Mutating a minibinder against TssJ

The target is the type VI secretion system lipoprotein TssJ from Methylococcaceae.

Target sequence: MKRYFLLSIVNFMLLGCAGDPPLQPLPPPPTIVNLQIDAASNLNADNNGNGAPVMLRIYELRERSAFQSSDFFALFNNDQATLAADLVRKQELLLTPGETKKLTIKPDDNVRSLGFFAGFRQLDTAQWRAVAEFQLNRSQTYNVKLQNNQLSVAPAP

Starting binder, 63 residues: SPSEDRAIDEFLGSMMLAFERQLVRKYRAAGASEAAIRRALRKLRKRFRRKKREWKKRFREQQ

The two are predicted to dock like this:
């Protein structure tokens, strides 16, 4: 059988393809948000300083303003109604003192922000809310830290 | 799991106390009677007992 004959035909056709312009744009890279979640040993501490469990909700939001202006008790009890059309997806984690977790989020195309809600017991001095505005079409990582009644979210280096 | 159930109980217990403090402040600022406050607290506590049951079921179904 003549294998050289077939290879010669294929080589000739490759030269013809080099001049064709692309007809479709390349798809954008996926958006990936990695969360590194660290709960300190004094998480949600009582008056004696003993750590206690806390619920962390992670909201995928179309728009952050309703989340940022919402009352703690309204979000805890009625987040679906309170956030309404802004809420795309919710995840709930029950964190215990000293726990670490990793979570990967691949937001839908209409998501622009992540809202973080922690159900801390000592609300008068709590930082129970945080927002992360991620960049589209890239992989990125956020450190989510819970210490006593303080929630903080910052980009990882 | 049994350890998850205990954590849910502890968390929702702490949340119930936070809600009770808000409720009492709000009712007293509005001039409510002590009887009205006690009735509202009983309803709140009943709601949280239901939440504990519902949360344990939901978290088990996710495992």
């Amino acid at each position: 059988m003549k294998r050289y004959f077939l290879l010669s035909i294929v080589n000739f056709m490759l030269l013809g393809c080099a001049g064709d312009p692309p007809l479709q744009p390349l798809p954008p890279p996926p958006t990936i948000v990695n969360l590194q979640i660290d709960a300190a040993s004094n998480l949600n501490a009582d008056n004696n300083g003993n750590g206690a469990p806390v619920m962390l909700r992670i909201y995928e939001l179309r728009e952050r303003s309703a989340f940022q202006s919402s009352d703690f008790f309204a979000l805890f009890n009625n987040d679906q109604a309170t956030l309404a059309a802004d809420l795309v997806r919710k995840q709930e984690l029950l964190l215990t003192p000293g726990e670490t977790k990793k979570l990967t989020i691949k937001p839908d195309d209409n998501v622009r922000s992540l809202g973080f809600f922690a159900g801390f017991r000592q609300l008068d001095t709590a930082q129970w809310r945080a927002v992360a505005e991620f960049q589209l079409n890239r992989s990125q990582t956020y450190n989510v830290k819970l210490q006593n009644n303080q929630l903080s979210v910052a980009p990882a280096p | 799991s049994p350890s998850e159930d205990r954590a849910i109980d502890e968390f929702l217990g702490s949340m119930m106390l936070a809600f009770e403090r808000q409720l009492v402040r709000k009712y007293r600022a509005a001039g409510a009677s002590e009887a009205a406050i006690r009735r509202a607290l009983r309803k709140l506590r009943k709601r949280f007992r239901r939440k504990k049951r519902e949360w344990k079921k939901r978290f088990r179904e996710q495992q």

All structures and binding effects here are computed, not measured, and may be mistaken.

Q: How does Glu10→Met, in the binder's first helix, fare against the reference, meaning the best design so far?

A: It is predicted to fare about equally. Glutamate and methionine both rest against the target's Pro53, which suggests that this loop contact does not need a charge. The starting binder remains the reference.

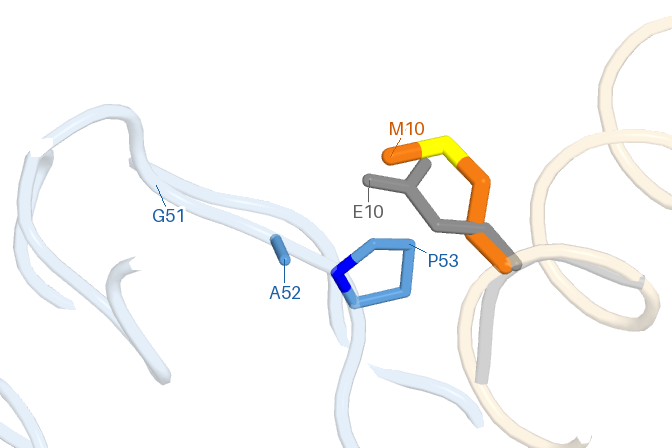
Glu10→Met beside the target's Ala52 and Pro53, with the old side chain gray, the new one orange and target residues blue. Dashes in these pictures mark polar contacts in a single prediction; the text goes by what most predictions agree on, which may be fewer bonds.

Q: Is Phe11→Leu, in the first helix, a gain, a loss or neutral for binding?

A: A large predicted loss. Phe11 lies against the target's Val54, Met55, Phe76, Leu94 and Gly119. Leucine may be too small to fill this hydrophobic patch, but the model cannot place this design reliably, so its contacts are unknown.

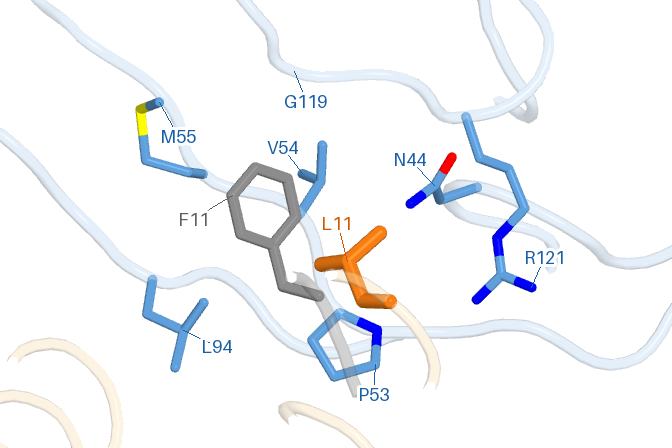
Phe11→Leu with the target's Val54, Met55, Leu94 and Gly119.

Q: Would Phe11→Met be preferred over the reference?

A: No, the reference is predicted to bind far better. Methionine keeps the target's Val54, Met55 and Leu94 and adds Pro53, but loses Phe76 and Gly119. In this binder, a flexible chain seems a poor substitute for a broad ring. Phe11 stays.

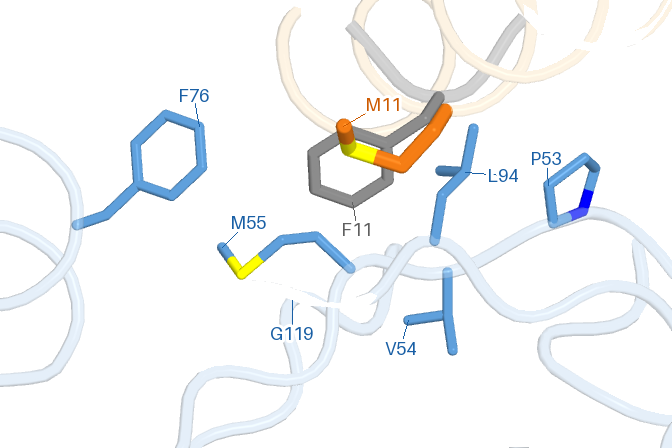
Phe11→Met with the target's Pro53, Val54, Met55, Phe76, Leu94 and Gly119.

Q: Do Ala7→Tyr and Leu12→Tyr in the first helix, with Trp55→Val and Phe59→Ile in the second, make a stronger or weaker binder?

A: Weaker, by prediction. Tyr7 adds the target's Thr96 to alanine's contacts with Pro53 and Leu94, and Tyr12 leans on Phe76, which leucine only brushed. However, Val55 hardly reaches the target, whereas tryptophan covered its Met55 and Phe76, and Ile59 trades Leu94 for Met55. The binder's Phe11 also loses Leu94, and its Lys51 loses a hydrogen bond to Asn77. Removing two aromatic side chains may outweigh the additions, though no single mutation can be blamed. None is kept.

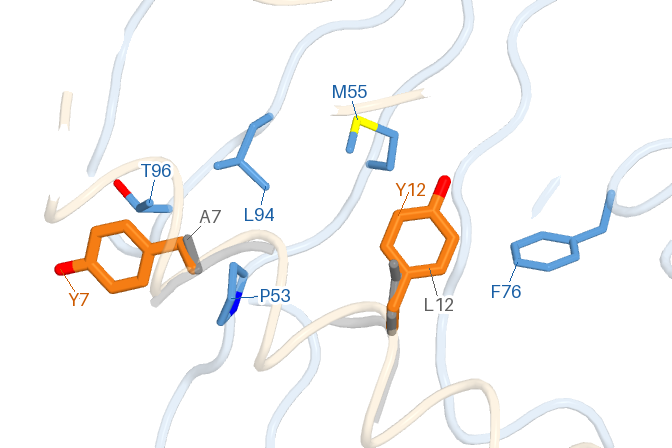
Ala7→Tyr and Leu12→Tyr with the target's Pro53, Phe76, Leu94 and Thr96.

Q: What does Met15→Val, in the first helix, do to the strength of the complex?

A: It is expected to weaken it. Methionine reaches the target's Phe72, Phe76 and Gly119, while valine retains only Phe76. Valine is probably too short, and its branching near the backbone also suits a helix less well. Met15 stays.

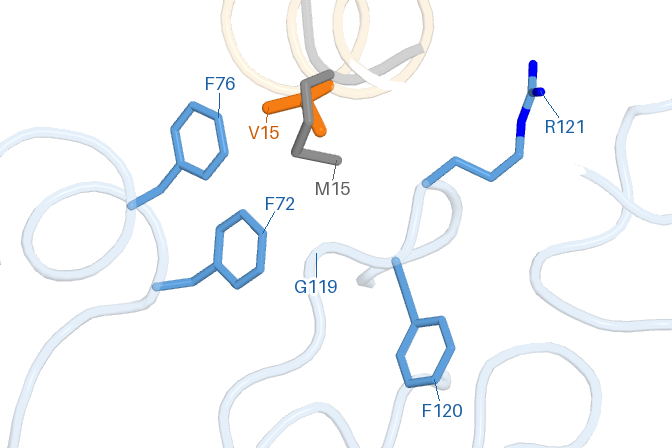
Met15→Val with the target's Phe72, Phe76 and Gly119.

Q: Does Ala18→Leu, in the first helix, reduce the binder's hold on the target?

A: No, the predicted hold becomes firmer. Alanine only grazes the target's Phe73, Arg121 and Leu123, whereas leucine nestles against Phe72, Phe73 and Leu123. The larger side chain likely buries hydrophobic surface that alanine left uncovered. This design becomes the reference.

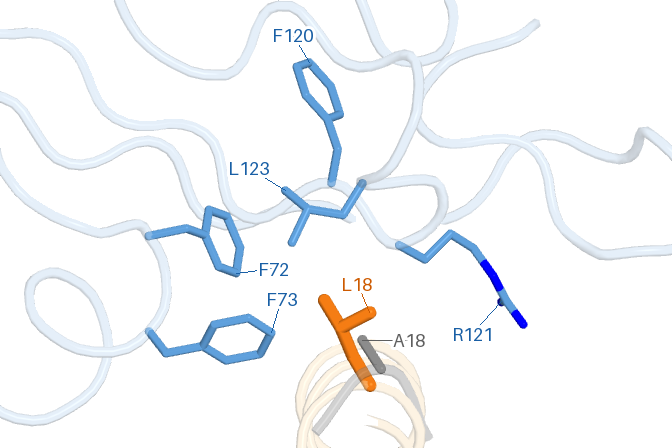
Ala18→Leu with the target's Phe72, Phe73, Arg121 and Leu123.

Q: How does a design combining Leu12→Met, Phe19→Asn, Gln22→His and Trp55→Tyr compare with the reference?

A: It fares better in the prediction. Phe19 lay against the target's Phe73, Phe76 and Asn77; Asn19 keeps Phe73 and hydrogen bonds to Asn77. Tyr55 gives up tryptophan's contact with Phe76 but keeps Met55 and hydrogen bonds to Glu92. His22 touches Phe73 as glutamine did, and Met12 makes no lasting contact.

Elsewhere, the binder's Arg47 replaces Lys51 in bonding to Asn77 and its Phe59 gains Met55, while Phe11 loses Leu94 and Met15 loses Phe72. Pairing the target's polar groups may explain the gain, but the credit cannot be divided. All four mutations join Leu18 in the new reference.

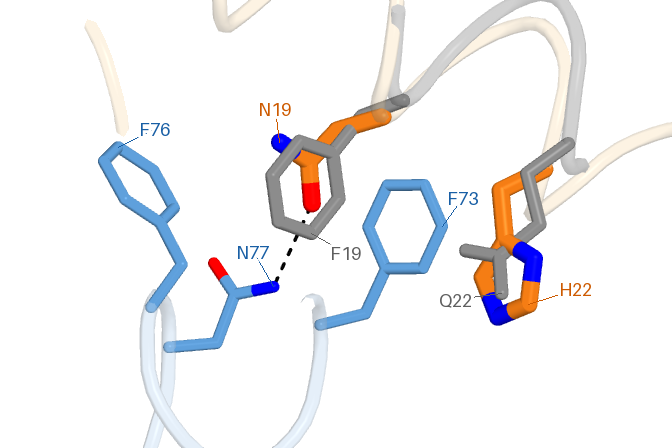
Phe19→Asn and Gln22→His with the target's Phe73, Phe76 and Asn77.

Q: Should Glu4→Leu, near the start of the first helix, be labelled gain, loss or neutral?

A: Neutral, as modelled. Both side chains merely skim the target's Leu94, so leucine probably finds little to bury. The binder's Phe11 picks up Pro53 without evident benefit, and Glu4 stays.

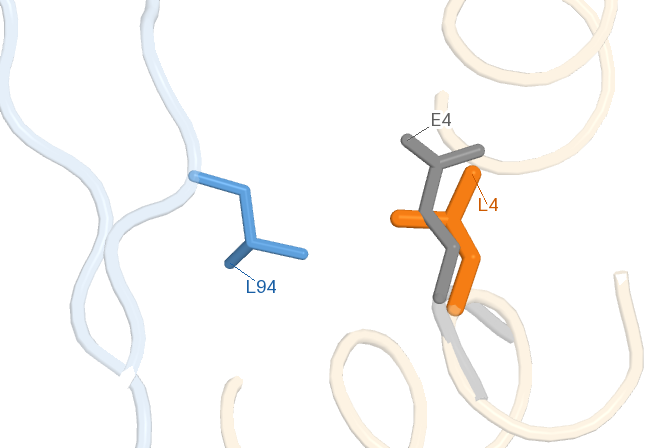
Glu4→Leu near the target's Leu94.

Q: Would Phe59→Trp, in the second helix, be preferred for engaging the target?

A: No, neither design is predicted to bind better. Tryptophan keeps phenylalanine's contacts with the target's Met55 and Leu94 and adds Glu92. The smaller ring apparently covers the useful hydrophobic surface already, and it stays.

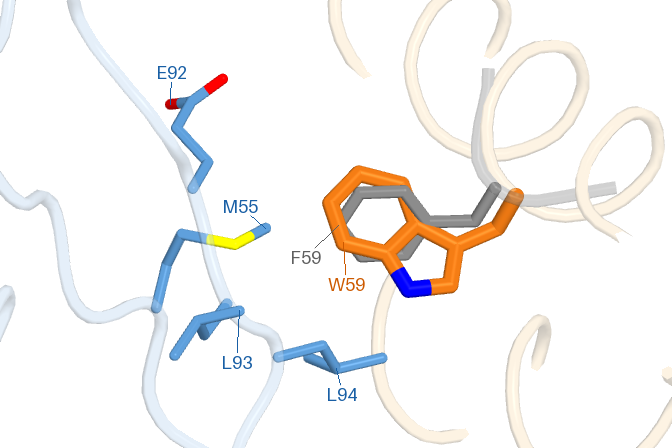
Phe59→Trp with the target's Met55, Glu92 and Leu94.

Q: Is the Glu4→Gln design a stronger or weaker binder?

A: Neither, it is computed to be about on par. Glutamine removes the charge but, like glutamate, scarcely meets the target's Leu94. This position seems too peripheral for its chemistry to matter much. The reference is unchanged.

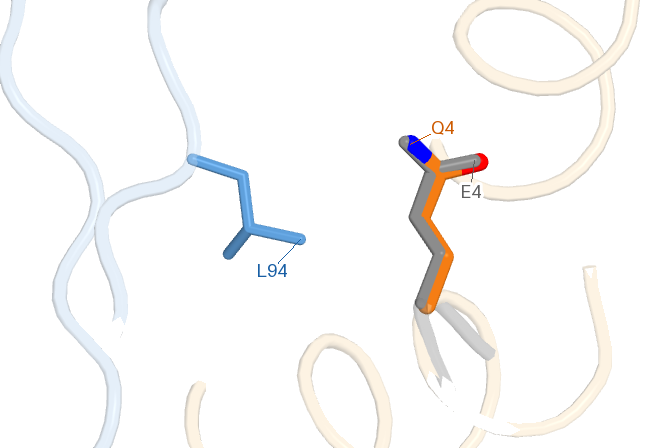
Glu4→Gln near the target's Leu94.

Q: What does Arg58→Trp, in the second helix, do to the complex?

A: Nothing notable is predicted. Arginine's salt bridge with the target's Glu92 gives way to a glancing contact, while the binder's Tyr55 gains a hydrogen bond to the target's Arg57. That bond may compensate, or the salt bridge may contribute little, as is common for charges exposed to water. Arg58 stays.

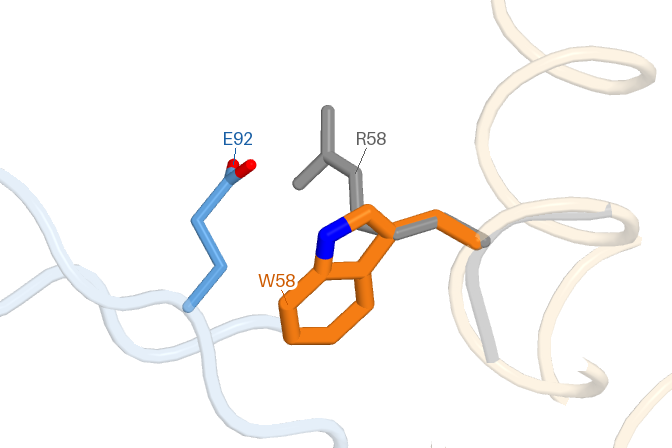
Arg58→Trp beside the target's Glu92.

Q: Does Glu10→Met, made now on the current reference, loosen the hold on the target?

A: No, the modelled hold is essentially unaffected. Either side chain again touches the target's Pro53, so a more hydrophobic residue appears to offer no advantage in either setting. Glu10 stays.

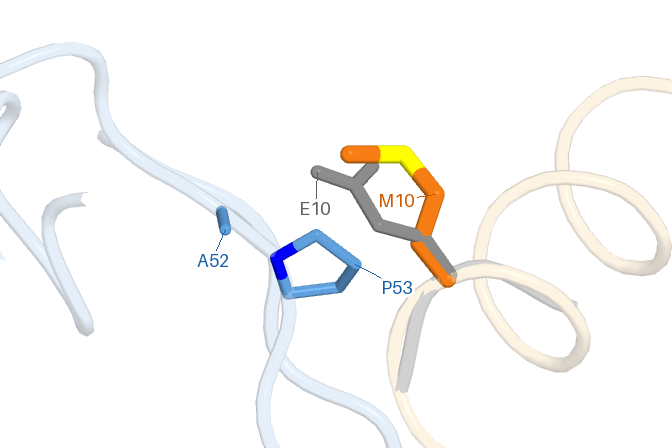
Glu10→Met with the target's Ala52 and Pro53.

Q: How do Ile8→Val, Phe11→Met, Arg58→Tyr and Glu61→Ala fare together?

A: They are predicted to fare about as well as the reference. Val8 pulls back from the target's Leu94, and Met11 loses Phe76 and Gly119 while gaining Pro53 and Leu94. Tyr58 replaces the salt bridge by lying against Glu92 and hydrogen bonding to its backbone. Position 61 stays clear of the target.

The binder's Met15 also regains Phe72, its Tyr55 bonds to Arg57, and its Phe59 reaches Glu92. Phe11→Met alone was a large predicted loss in the starting binder, so its cost seems to depend on the surrounding residues, though the contacts do not establish what offsets it. Nothing is carried forward.

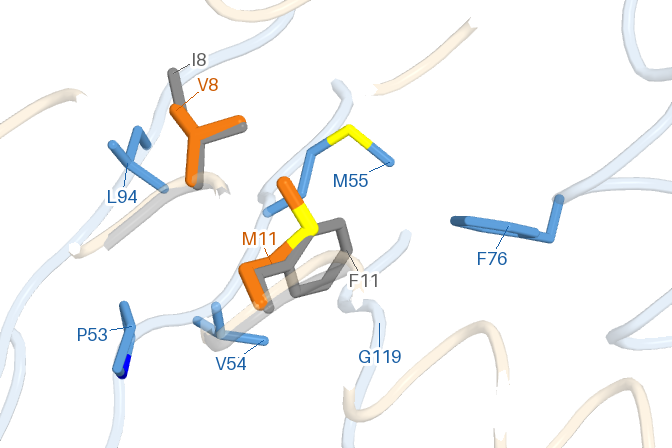
Phe11→Met and Ile8→Val with the target's Val54, Met55, Phe76 and Leu94.

Q: Taken together, are Phe11→Trp, Ser14→Phe, Arg21→Lys and Tyr55→His a gain, a loss or neutral?

A: Neutral, by prediction. Trp11 keeps phenylalanine's contacts, adds the target's Pro53 and hydrogen bonds to the backbone of Gly119. Phe14 lies against Ala52 and Arg121, where serine only brushed Arg121, and the binder's Asn19 gains Phe76. His55 keeps Met55 but loses Glu92 and its hydrogen bond, while position 21 makes no lasting contact either way. Gains and losses may cancel, and the reference stands.

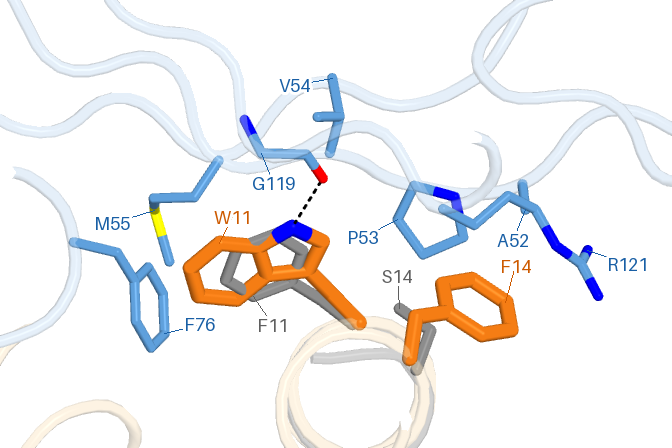
Phe11→Trp and Ser14→Phe with the target's Ala52, Pro53, Gly119 and Arg121.

Q: Would a design with Glu4→Ile, Phe11→Trp, Leu18→Pro and Phe59→Pro be preferred?

A: No, the reference is expected to bind better. Ile4 only skims the target's Leu94, and Trp11 makes the same contacts as in the previous design. Pro18 keeps Phe73 but loses Phe72 and Leu123, and Pro59 lets go of Met55 and Leu94. The binder's Ile8 loses Leu94, Met15 trades Gly119 for Phe72, Asn19 gains Phe76, and Arg58 bonds to the backbone of Glu92.

The prolines are the likeliest cause, since they remove packing and lack the backbone hydrogen that a helix uses, but neither is tested alone. The set is dropped.

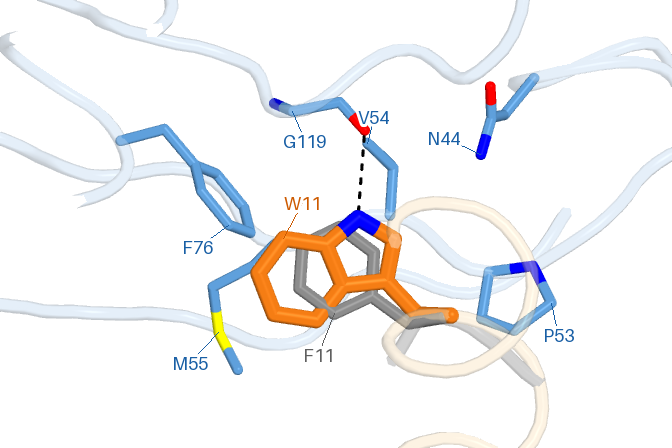
Phe11→Trp with the target's Pro53, Val54, Met55, Phe76 and Gly119.

Q: Does Asn19→Leu, in the first helix, give a stronger or weaker binder?

A: A weaker one, in the model. Leucine is similar in size and still touches the target's Phe73, but cannot hydrogen bond to Asn77. The binder's Met15 gains Phe72 and Arg121, while its Lys51 comes near the target's Arg57, another positive charge. This single mutation suggests that asparagine's hydrogen bond is worth more here than added hydrophobicity. Asn19 stays.

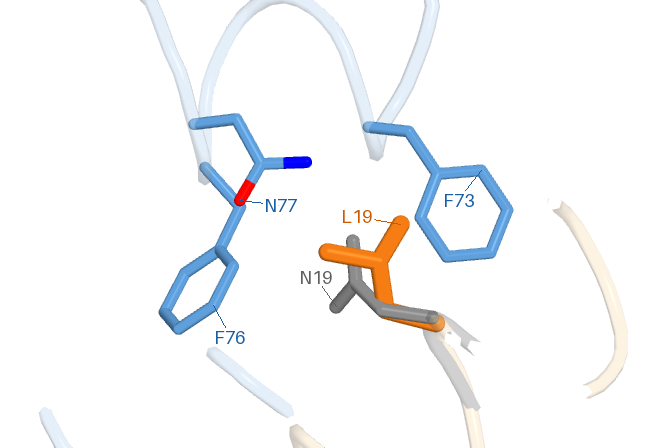
Asn19→Leu with the target's Phe73, Phe76 and Asn77.

Q: What do Glu10→Phe, Asn19→Thr, Arg47→Tyr and Phe48→Trp do to the strength of the complex?

A: They are predicted to weaken it greatly. Phe10 extends from the target's Pro53 to Ala52 and Arg121, and Trp48 meets Phe76 as phenylalanine did. Thr19 keeps only Phe73 and Tyr47 hardly reaches Asn77, so both hydrogen bonds to Asn77 disappear. The binder's Met15 gains Phe72 and Arg121, and its Tyr55 bonds to Arg57. Leaving Asn77 without these partners plausibly drives the loss, though the mutations are not separated. None is kept.

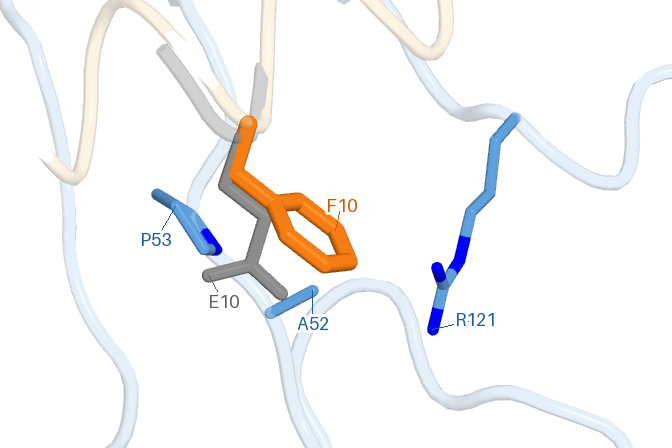
Glu10→Phe with the target's Ala52, Pro53 and Arg121.

The best design overall carries Leu12→Met, Ala18→Leu, Phe19→Asn, Gln22→His and Trp55→Tyr. It is predicted to bind far better than the starting binder, and its interface is modelled with confidence.

Best design: SPSEDRAIDEFMGSMMLLNERHLVRKYRAAGASEAAIRRALRKLRKRFRRKKREYKKRFREQQ

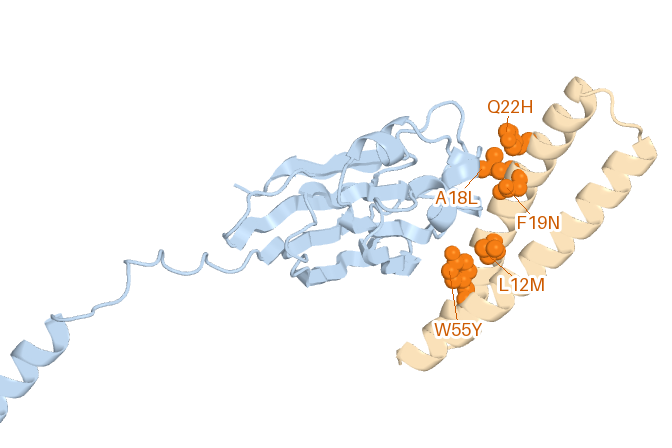
The whole final complex, with the target pale blue, the binder pale orange and side chains that differ from the start as orange spheres.

The predictions favor a hydrophobic center along the binder's first helix. Position 11 is best served by an aromatic ring over the target's Val54, Met55, Phe76 and Gly119, position 15 by a long side chain such as methionine, and position 18 by leucine against Phe72, Phe73 and Leu123. In the second helix, the best design keeps Phe48 on the target's Phe76 and Phe59 on its Met55 and Leu94.

Around this center, the predictions favor hydrogen bonds to the target's Asn77, supplied by the binder's Asn19 and Arg47. Tyr55 pairs with the target's Glu92, although its individual value is less certain. The substitutions made singly at binder positions 4, 10 and 58 change little. The predictions argue against shrinking positions 11 or 15, placing prolines in the helices, and giving up the bonds to Asn77 for more hydrophobic side chains.